Biochemist: What surface of the target does this binder cover?

Structural biologist: Two helices and their adjoining loops on tyrosine-protein phosphatase non-receptor type 3-like, where hydrophobic side chains lie among charged ones. Every structure and outcome we discuss is computed, not measured.

Biochemist: The target sequence is: MRVKCHSEECNLAYVTRQFTLTHTQRGEERKVTHLQYVAWPDHGVPDDPSDFLLFISSVRERRRGEEPLMVHCSAGIGRTGVLITMETALAQLDGGQPVFPLDIVKTVRDQRAMMVQTTCQFQFVCEAILRVYKEKQEGSSAP

The starting minibinder is: HSKSKKRKISEEAQEKLKKIFEEYGLEGFIDALEAFFGEGEYESFDEFFEALFDFLNSIPKEEREELQEAYIAIELEFVKFFNEMEKENN

Structure prediction before any mutation:
């Protein structure tokens, strides 16, 4: 298996990369899009969820496509728990399902120890979900 | 020789949470909320998280679903106040 990066698009918060995976013996090629959030501060959580919400919107838009997607949050299993929680919450909102951040985080923590480890991470998730919920109730367009 | 010190939700936070319950039409649960405040002493986020989970899930699911925004806002306010308590411990 060989991997080549064809392109890289950056903004201040996240990077999008295009990879081609080639099975060298069979000659099969698969495109993989890599989305990586890079703006998470060294300590704590972002002050404002706006950039992370834009990242999640990009992840969700690309998941609706058929191309394989790799999604990566910078270092820390707790941040991965935040990403999983946000994707779960947004999928529920889109499907018209009730959203309870506490229940989602409970499920994520039960499946994987050390996910959403801190009060700051939980607070960030609640703030982000509430913002999206209010925007949908006010008739804002989905990105 | 460290002493384990439990922290309580402040009276200021308790007043804010009661107002949120009233604003969202949850007056019927204020007695339960006050009982939660009276029992609420926590040493860790895990202890707080489990207690909050048990309290909010004692409210019937159908009622929580009808007031979706209220429950998200309530969860956020609870965790904000606990986060402030942790900062004072450090």
């Amino acid at each position: 298996m060989r991997v080549k990066c064809h392109s890289e698009e950056c903004n201040l918060a996240y990077v999008t990369r295009q990879f081609t995976l080639t099975h060298t013996q069979r000659g099969e090629e698969r495109k993989v899009t890599h989305l990586q959030y890079v703006a998470w501060p060294d300590h704590g959580v972002p002050d404002d969820p706006s950039d992370f919400l834009l990242f999640i919107s990009s992840v969700r838009e690309r998941r609706r496509g058929e191309e394989p997607l790799m999604v990566h949050c910078s270092a820390g299993i707790g941040r991965t728990g935040v990403l999983i929680t946000m994707e779960t919450a947004l999928a529920q909102l889109d499907g018209g399902q009730p959203v309870f951040p506490l229940d989602i985080v409970k499920t994520v923590r039960d499946q994987r120890a050390m996910m959403v480890q801190t009060t700051c991470q939980f607070q960030f998730v609640c703030e982000a979900i509430l913002r999206v919920y209010k925007e949908k109730q006010e008739g804002s367009s989905a990105p | 020789h460290s002493k384990s010190k439990k922290r309580k939700i402040s009276e200021e936070a308790q007043e804010k949470l009661k107002k949120i319950f009233e604003e969202y039409g949850l007056e019927g649960f204020i007695d339960a909320l006050e009982a939660f405040f009276g029992e609420g002493e926590y040493e860790s986020f895990d202890e707080f998280f489990e207690a909050l989970f048990d309290f909010l899930n004692s409210i019937p699911k159908e009622e929580r679903e009808e007031l979706q925004e209220a429950y998200i806002a309530i969860e956020l306010e609870f965790v904000k106040f606990f986060n402030e308590m942790e900062k004072e411990n450090n």

The binder has 90 residues, so any higher number belongs to the target. What happens with leucine in place of Phe53 and lysine in place of Glu75?

Structural biologist: The predicted effect is strongly negative. Phe53 originally rests against the target's Leu102, Asp103 and Lys106, while Glu75 hydrogen-bonds to the Leu102 backbone. The variant cannot be placed reliably, and neither mutation can be blamed alone.

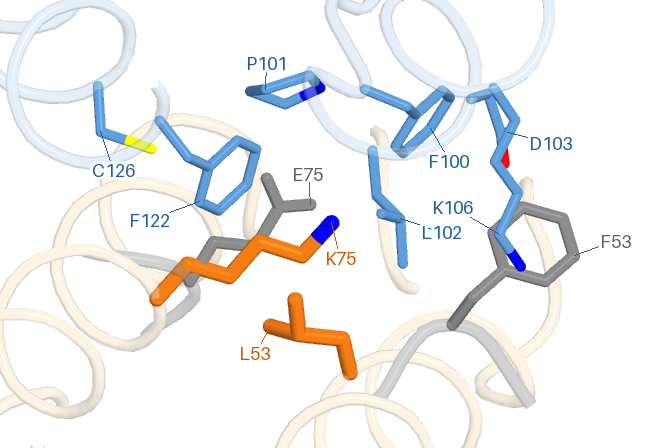
Lysine in place of Glu75 and leucine in place of Phe53 near target Leu102, with old side chains gray, new ones orange and target residues blue. Throughout, dashed lines are the polar contacts of just the one model drawn; only those that persist from model to model count as bonds in the text.

Biochemist: And histidine in place of Phe45, glutamine in place of Asp46, leucine in place of Phe53 and glutamate in place of Arg64?

Structural biologist: That scores below the start, with no dependable pose. Asp46 and Arg64 normally pair with the target's Arg109 and Asp103, so this step probably sacrifices two salt bridges along with phenylalanine packing.

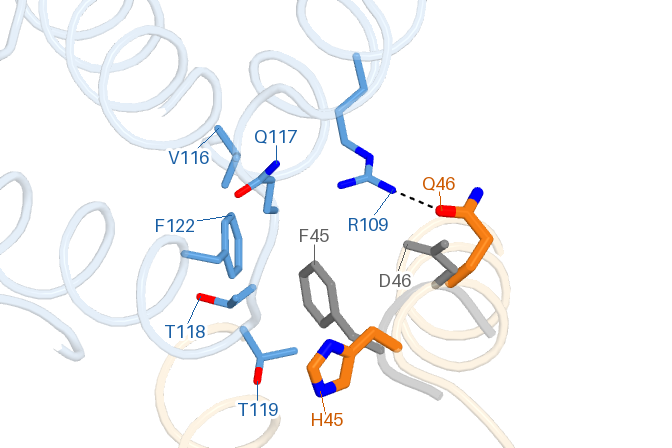
Histidine in place of Phe45 and glutamine in place of Asp46, near target Arg109 and Phe122.

Biochemist: What about alanine in place of Phe45 and phenylalanine in place of Leu52?

Structural biologist: Together they are predicted to diminish binding. The new arrangement is uncertain, but alanine could hardly cover the target's Gln117, Thr118, Thr119 and Phe122 as Phe45 does.

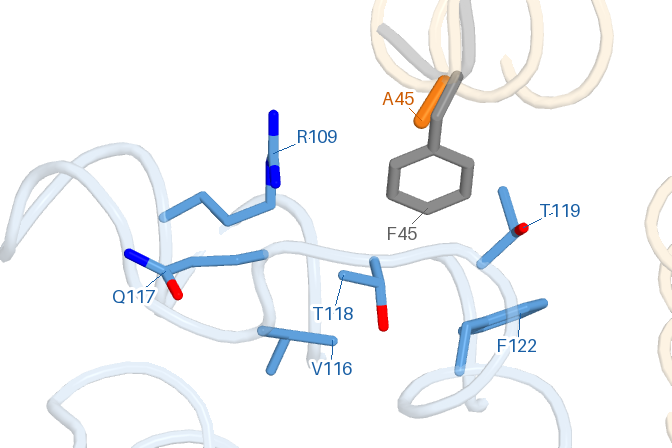
Alanine in place of Phe45, near target Thr119 and Phe122.

Biochemist: Isoleucine in place of Leu56, aspartate in place of Glu65, serine in place of Leu76 and glutamate in place of Lys80?

Structural biologist: This step scores far below the start and yields no trustworthy complex. Serine may forfeit Leu76's packing against the target's Cys126 and Glu127, and Glu80 might repel Glu127.

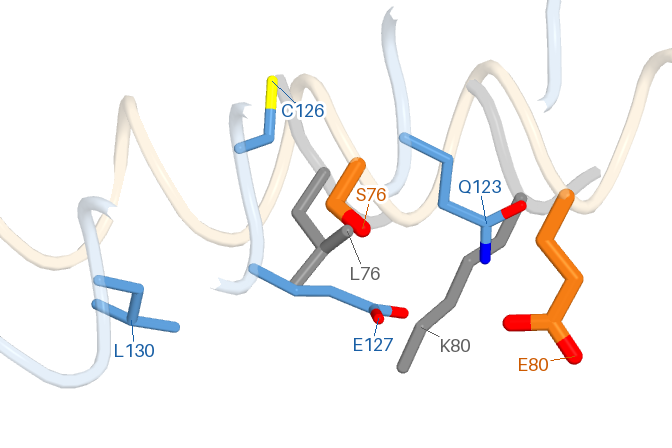
Serine in place of Leu76 and glutamate in place of Lys80, near target Gln123 and Glu127.

Biochemist: How about lysine in place of Ala35 and tyrosine in place of Phe53?

Structural biologist: The predicted effect is positive, and this becomes the current lead. Tyrosine keeps the same target neighbors, Lys35 has no consistent partner, and Asn83 loses its hydrogen bond to target Thr119. The contacts don't explain the gain.

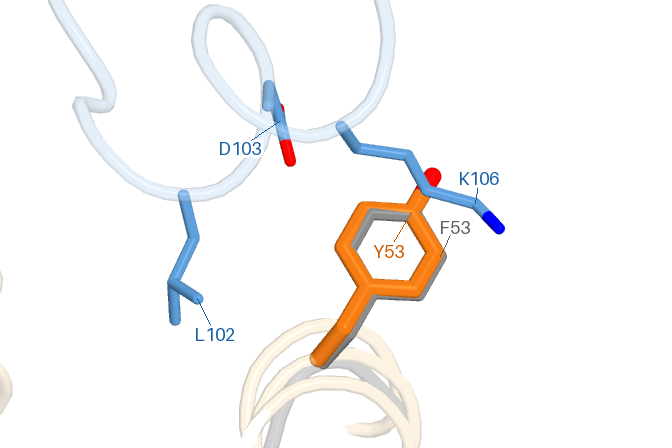
Tyrosine in place of Phe53, near target Leu102, Asp103 and Lys106.

Biochemist: Threonine in place of Gln68 and arginine in place of Lys80?

Structural biologist: That scores about level with the current lead, so neither is kept. Threonine preserves the hydrogen bond to the target's Val99 backbone, and arginine adds a salt bridge to Glu127. Lost packing around Pro98 and Phe100 may offset that.

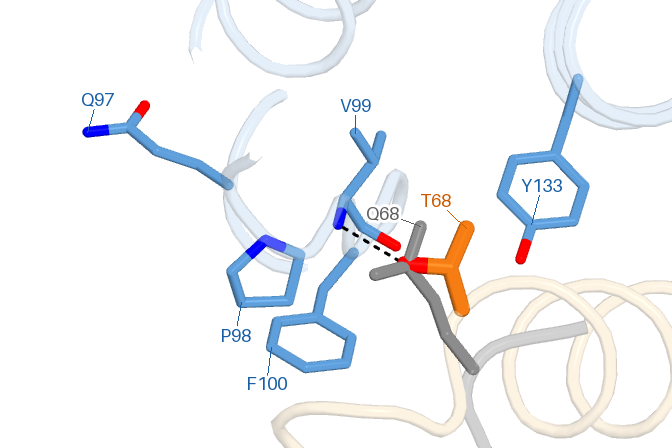
Threonine in place of Gln68, near target Pro98, Val99 and Tyr133.

Biochemist: What if glutamate in place of Phe49 accompanies arginine in place of Lys80?

Structural biologist: That is expected to be a weaker binder. Phe49 touches the target's Leu102, Val105, Lys106, Arg109 and Phe122. Glutamate keeps Leu102 and pairs with Arg109, but Asp46 loses its own bridge there. Charge pairing seems a poor substitute for the ring's broad packing.

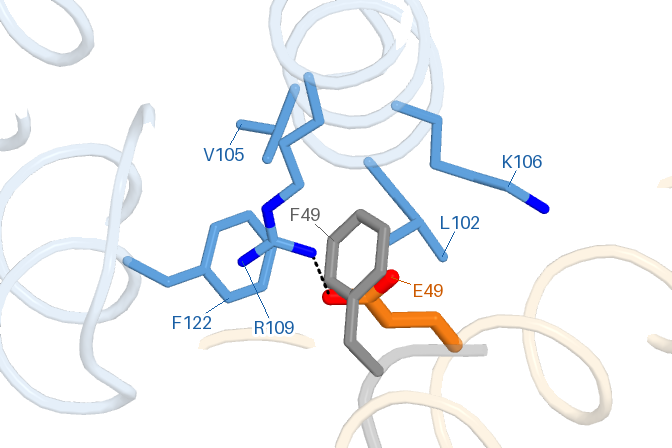
Glutamate in place of Phe49, near target Leu102 and Arg109.

Biochemist: And glutamine in place of Phe49 with valine in place of Tyr53?

Structural biologist: The result falls far below the current lead. No reliable pose emerges, plausibly because both rings covering the target's Leu102 and Lys106 are gone.

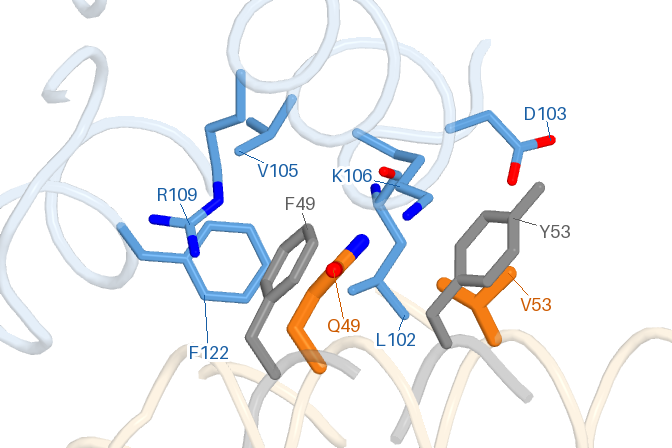
Glutamine in place of Phe49 and valine in place of Tyr53, laid onto the earlier pose near target Leu102 and Lys106.

Biochemist: Leucine in place of both Phe49 and Glu65, lysine in place of Glu75 and alanine in place of Asn83?

Structural biologist: These are predicted to diminish binding sharply. The new contacts are unclear, but Phe49's ring disappears, as do the side chains that hydrogen-bond to the target's Leu102 and Gln123.

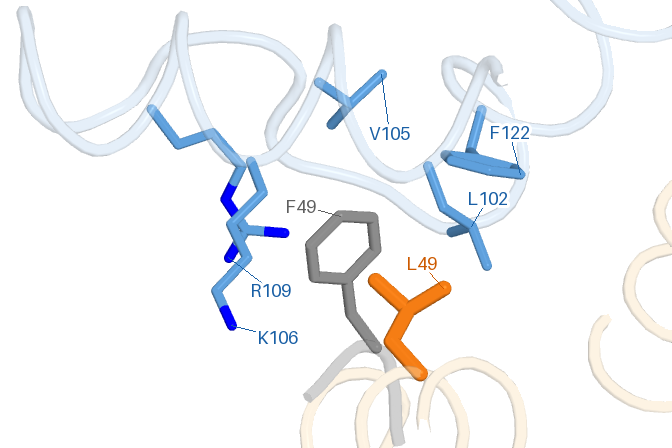
Leucine in place of Phe49, near target Val105 and Phe122.

Biochemist: What about serine in place of both Asp46 and Leu56, with aspartate in place of both Glu65 and Glu75?

Structural biologist: The predicted effect is strongly negative, and the binder's position is unresolved. All four side chains shrink, so they may fall short of the target's Arg109, Leu102 and Phe100.

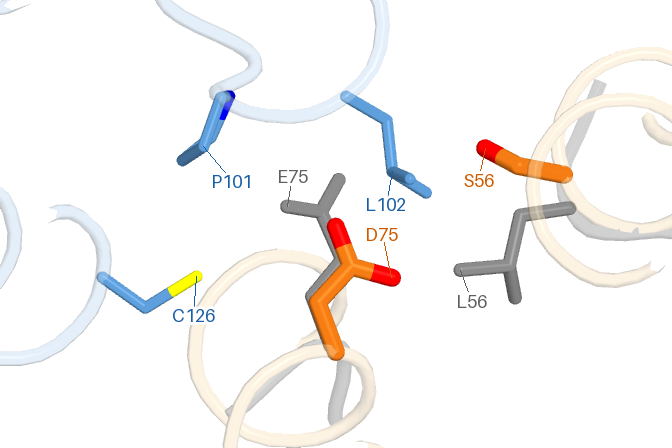
Aspartate in place of Glu75 and serine in place of Leu56, near target Pro101 and Leu102.

Biochemist: Phenylalanine in place of Leu52 and tyrosine in place of Asn57?

Structural biologist: The pair scores below the current lead. Phe52 still meets target Leu102, but tyrosine only grazes Asp103, where asparagine makes a hydrogen bond. Glu86 also loses its bond to target Thr119. Either mutation could be responsible.

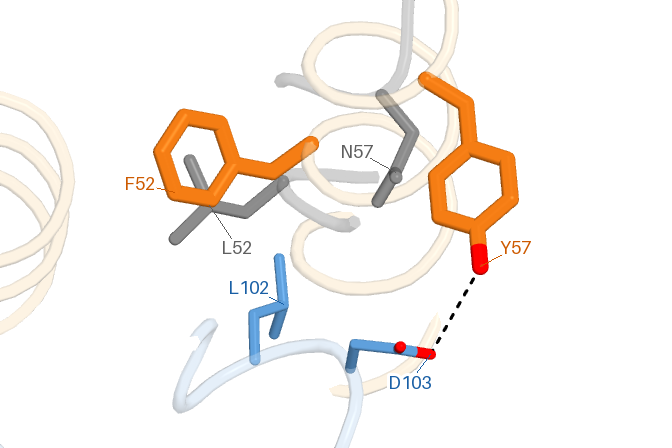
Tyrosine in place of Asn57 and phenylalanine in place of Leu52, near target Leu102 and Asp103.

Biochemist: How does valine in place of Glu75 fare?

Structural biologist: It is predicted to boost binding and joins the current lead. Valine gives up the contact with target Pro101 and the backbone hydrogen bond, but sits against Leu102 and now Phe122. Ile72 also reaches target Ile129. I infer that this greasy patch prefers a compact hydrophobic group to a charge, which is costly to shield from water.

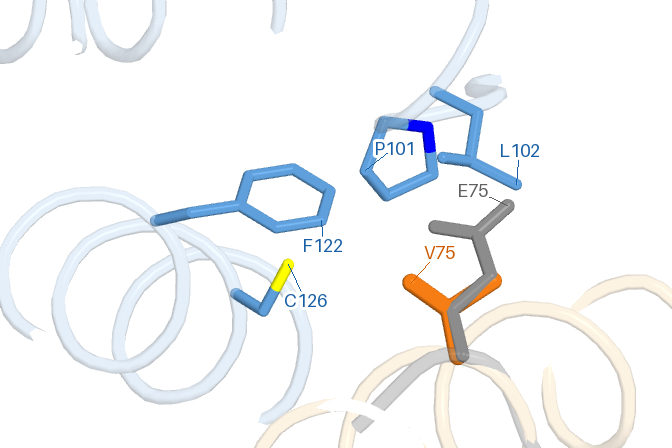
Valine in place of Glu75, near target Leu102 and Phe122.

Biochemist: Alanine in place of Gly38, phenylalanine in place of Leu56, asparagine in place of Gln68 and glycine in place of Ala70?

Structural biologist: That is expected to be a stronger binder, and all four carry forward. Phe56 offers target Leu102 a larger surface, while Asn68 loses the Val99 hydrogen bond and merely brushes Tyr133. Positions 38 and 70 make no lasting contact. Among other shifts, Lys61 reaches target Phe100 and Glu69 bonds to Gln137. No single mutation can take the credit.

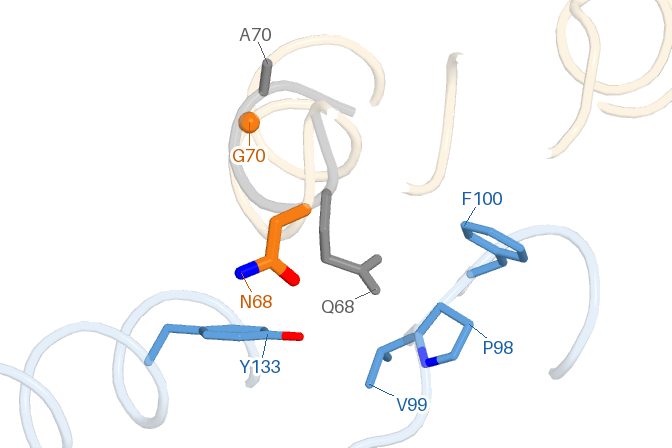
Asparagine in place of Gln68 and glycine in place of Ala70, with target Val99 and Tyr133.

Biochemist: And histidine in place of Tyr71 with phenylalanine in place of Ile72?

Structural biologist: Here the predicted effect is negative. Histidine keeps target Phe100 and adds Pro101, phenylalanine trades Cys126 for Ile129, and Glu69's bond to Gln137 disappears. The bulkier residue at 72 may fit less well, though it isn't tested alone.

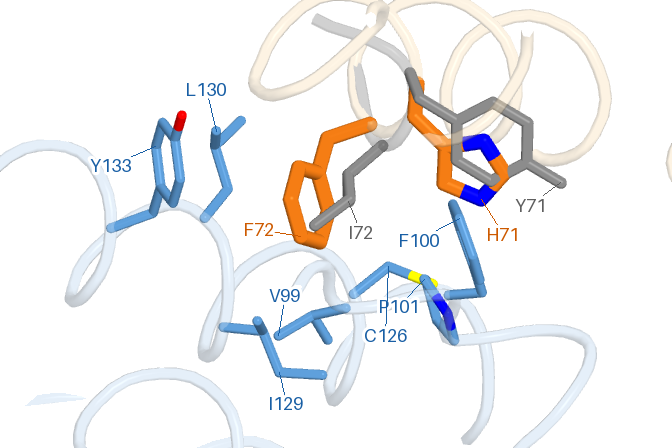
Phenylalanine in place of Ile72 and histidine in place of Tyr71, near target Phe100, Pro101 and Ile129.

Biochemist: Histidine in place of Tyr53?

Structural biologist: The predicted effect is neutral, so tyrosine stays. Histidine still lies against the target's Leu102 and Lys106 and hydrogen-bonds to Asp103, suggesting that several flat rings can serve here.

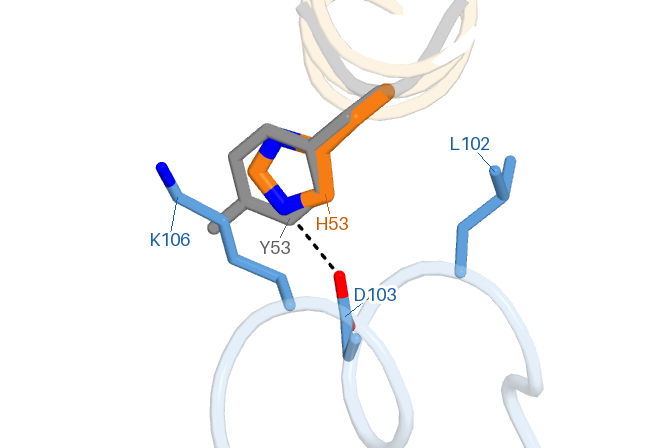
Histidine in place of Tyr53, near target Leu102, Asp103 and Lys106.

Biochemist: What does leucine in place of Tyr71 do?

Structural biologist: It scores about the same and isn't adopted. Leucine maintains the contact with target Phe100, so a ring appears unnecessary. Lys61 leaves Phe100, while Asn68 gains a hydrogen bond to target Tyr133.

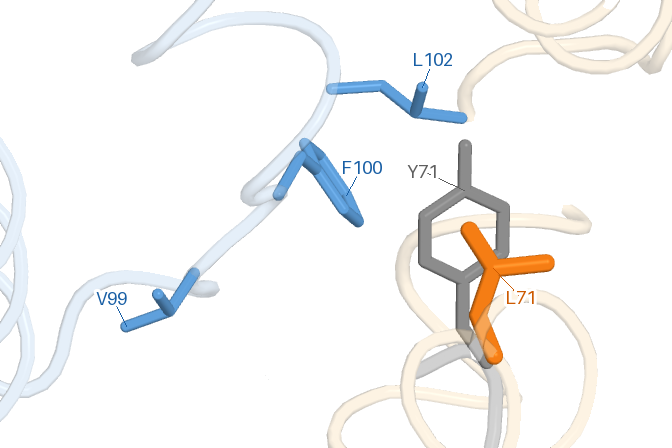
Leucine in place of Tyr71, near target Phe100.

Biochemist: Arginine in place of Phe49 and valine in place of Tyr53?

Structural biologist: That step is predicted to diminish binding. Arginine loses the ring's packing and puts a positive charge beside target Arg109, probably repelling it. Valine reaches only Leu102, and Glu50 loses its salt bridge to target Lys106.

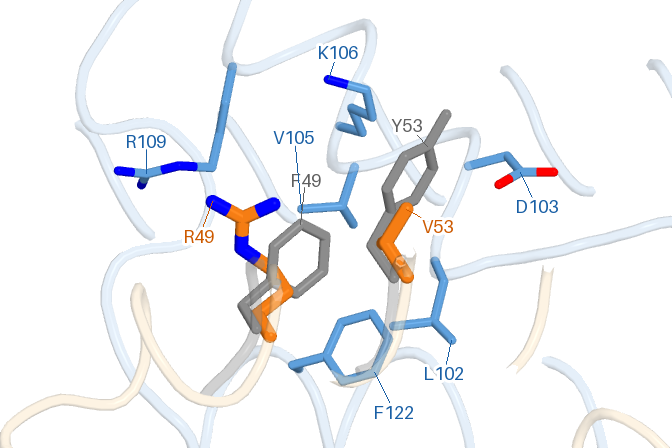
Arginine in place of Phe49 and valine in place of Tyr53, near target Lys106 and Arg109.

Biochemist: How about lysine in place of Asn57?

Structural biologist: Predicted binding is essentially unchanged, and asparagine stays. Lysine drops the hydrogen bond to target Asp103 without finding another stable partner, so that bond seems dispensable.

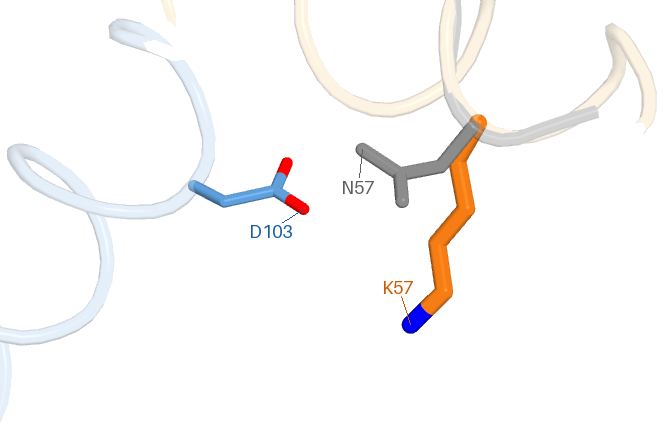
Lysine in place of Asn57, with target Asp103.

Biochemist: Which design comes out best overall?

Structural biologist: The one carrying Lys35, Ala38, Tyr53, Phe56, Asn68, Gly70 and Val75, which is expected to be a far stronger binder than the start and has a confidently modelled interface.

Its sequence is: HSKSKKRKISEEAQEKLKKIFEEYGLEGFIDALEKFFAEGEYESFDEFFEALYDFFNSIPKEEREELNEGYIAIVLEFVKFFNEMEKENN

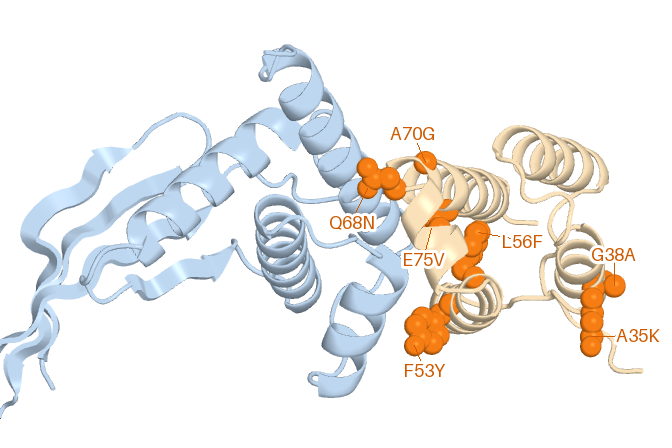
The whole final complex, with the target pale blue, the binder pale orange and side chains that differ from the start as orange spheres.

Biochemist: So what does this target want from a binder?

Structural biologist: The predictions favor hydrophobic cover over the target's Leu102 and Phe122. One binder helix supplies phenylalanines at 45 and 49, a ring at 53, and nonpolar side chains at 52 and 56. Another supplies Ile72, Leu76 and Val79 along the adjoining surface, plus a small hydrophobic residue at 75, the only gain traced to a single mutation. Position 71 accepts tyrosine or leucine against target Phe100.

Around that core, the favored design keeps Asp46, Glu50 and Arg64 opposite the target's Arg109, Lys106 and Asp103, while the hydrogen bonds from binder positions 57 and 68 appear optional. The predictions argue against polar or charged residues at 49, a charge at 75, and trimming the side chains at 45, 53 or 76 to smaller nonaromatic ones, although most of those warnings rest on mutations made in combination.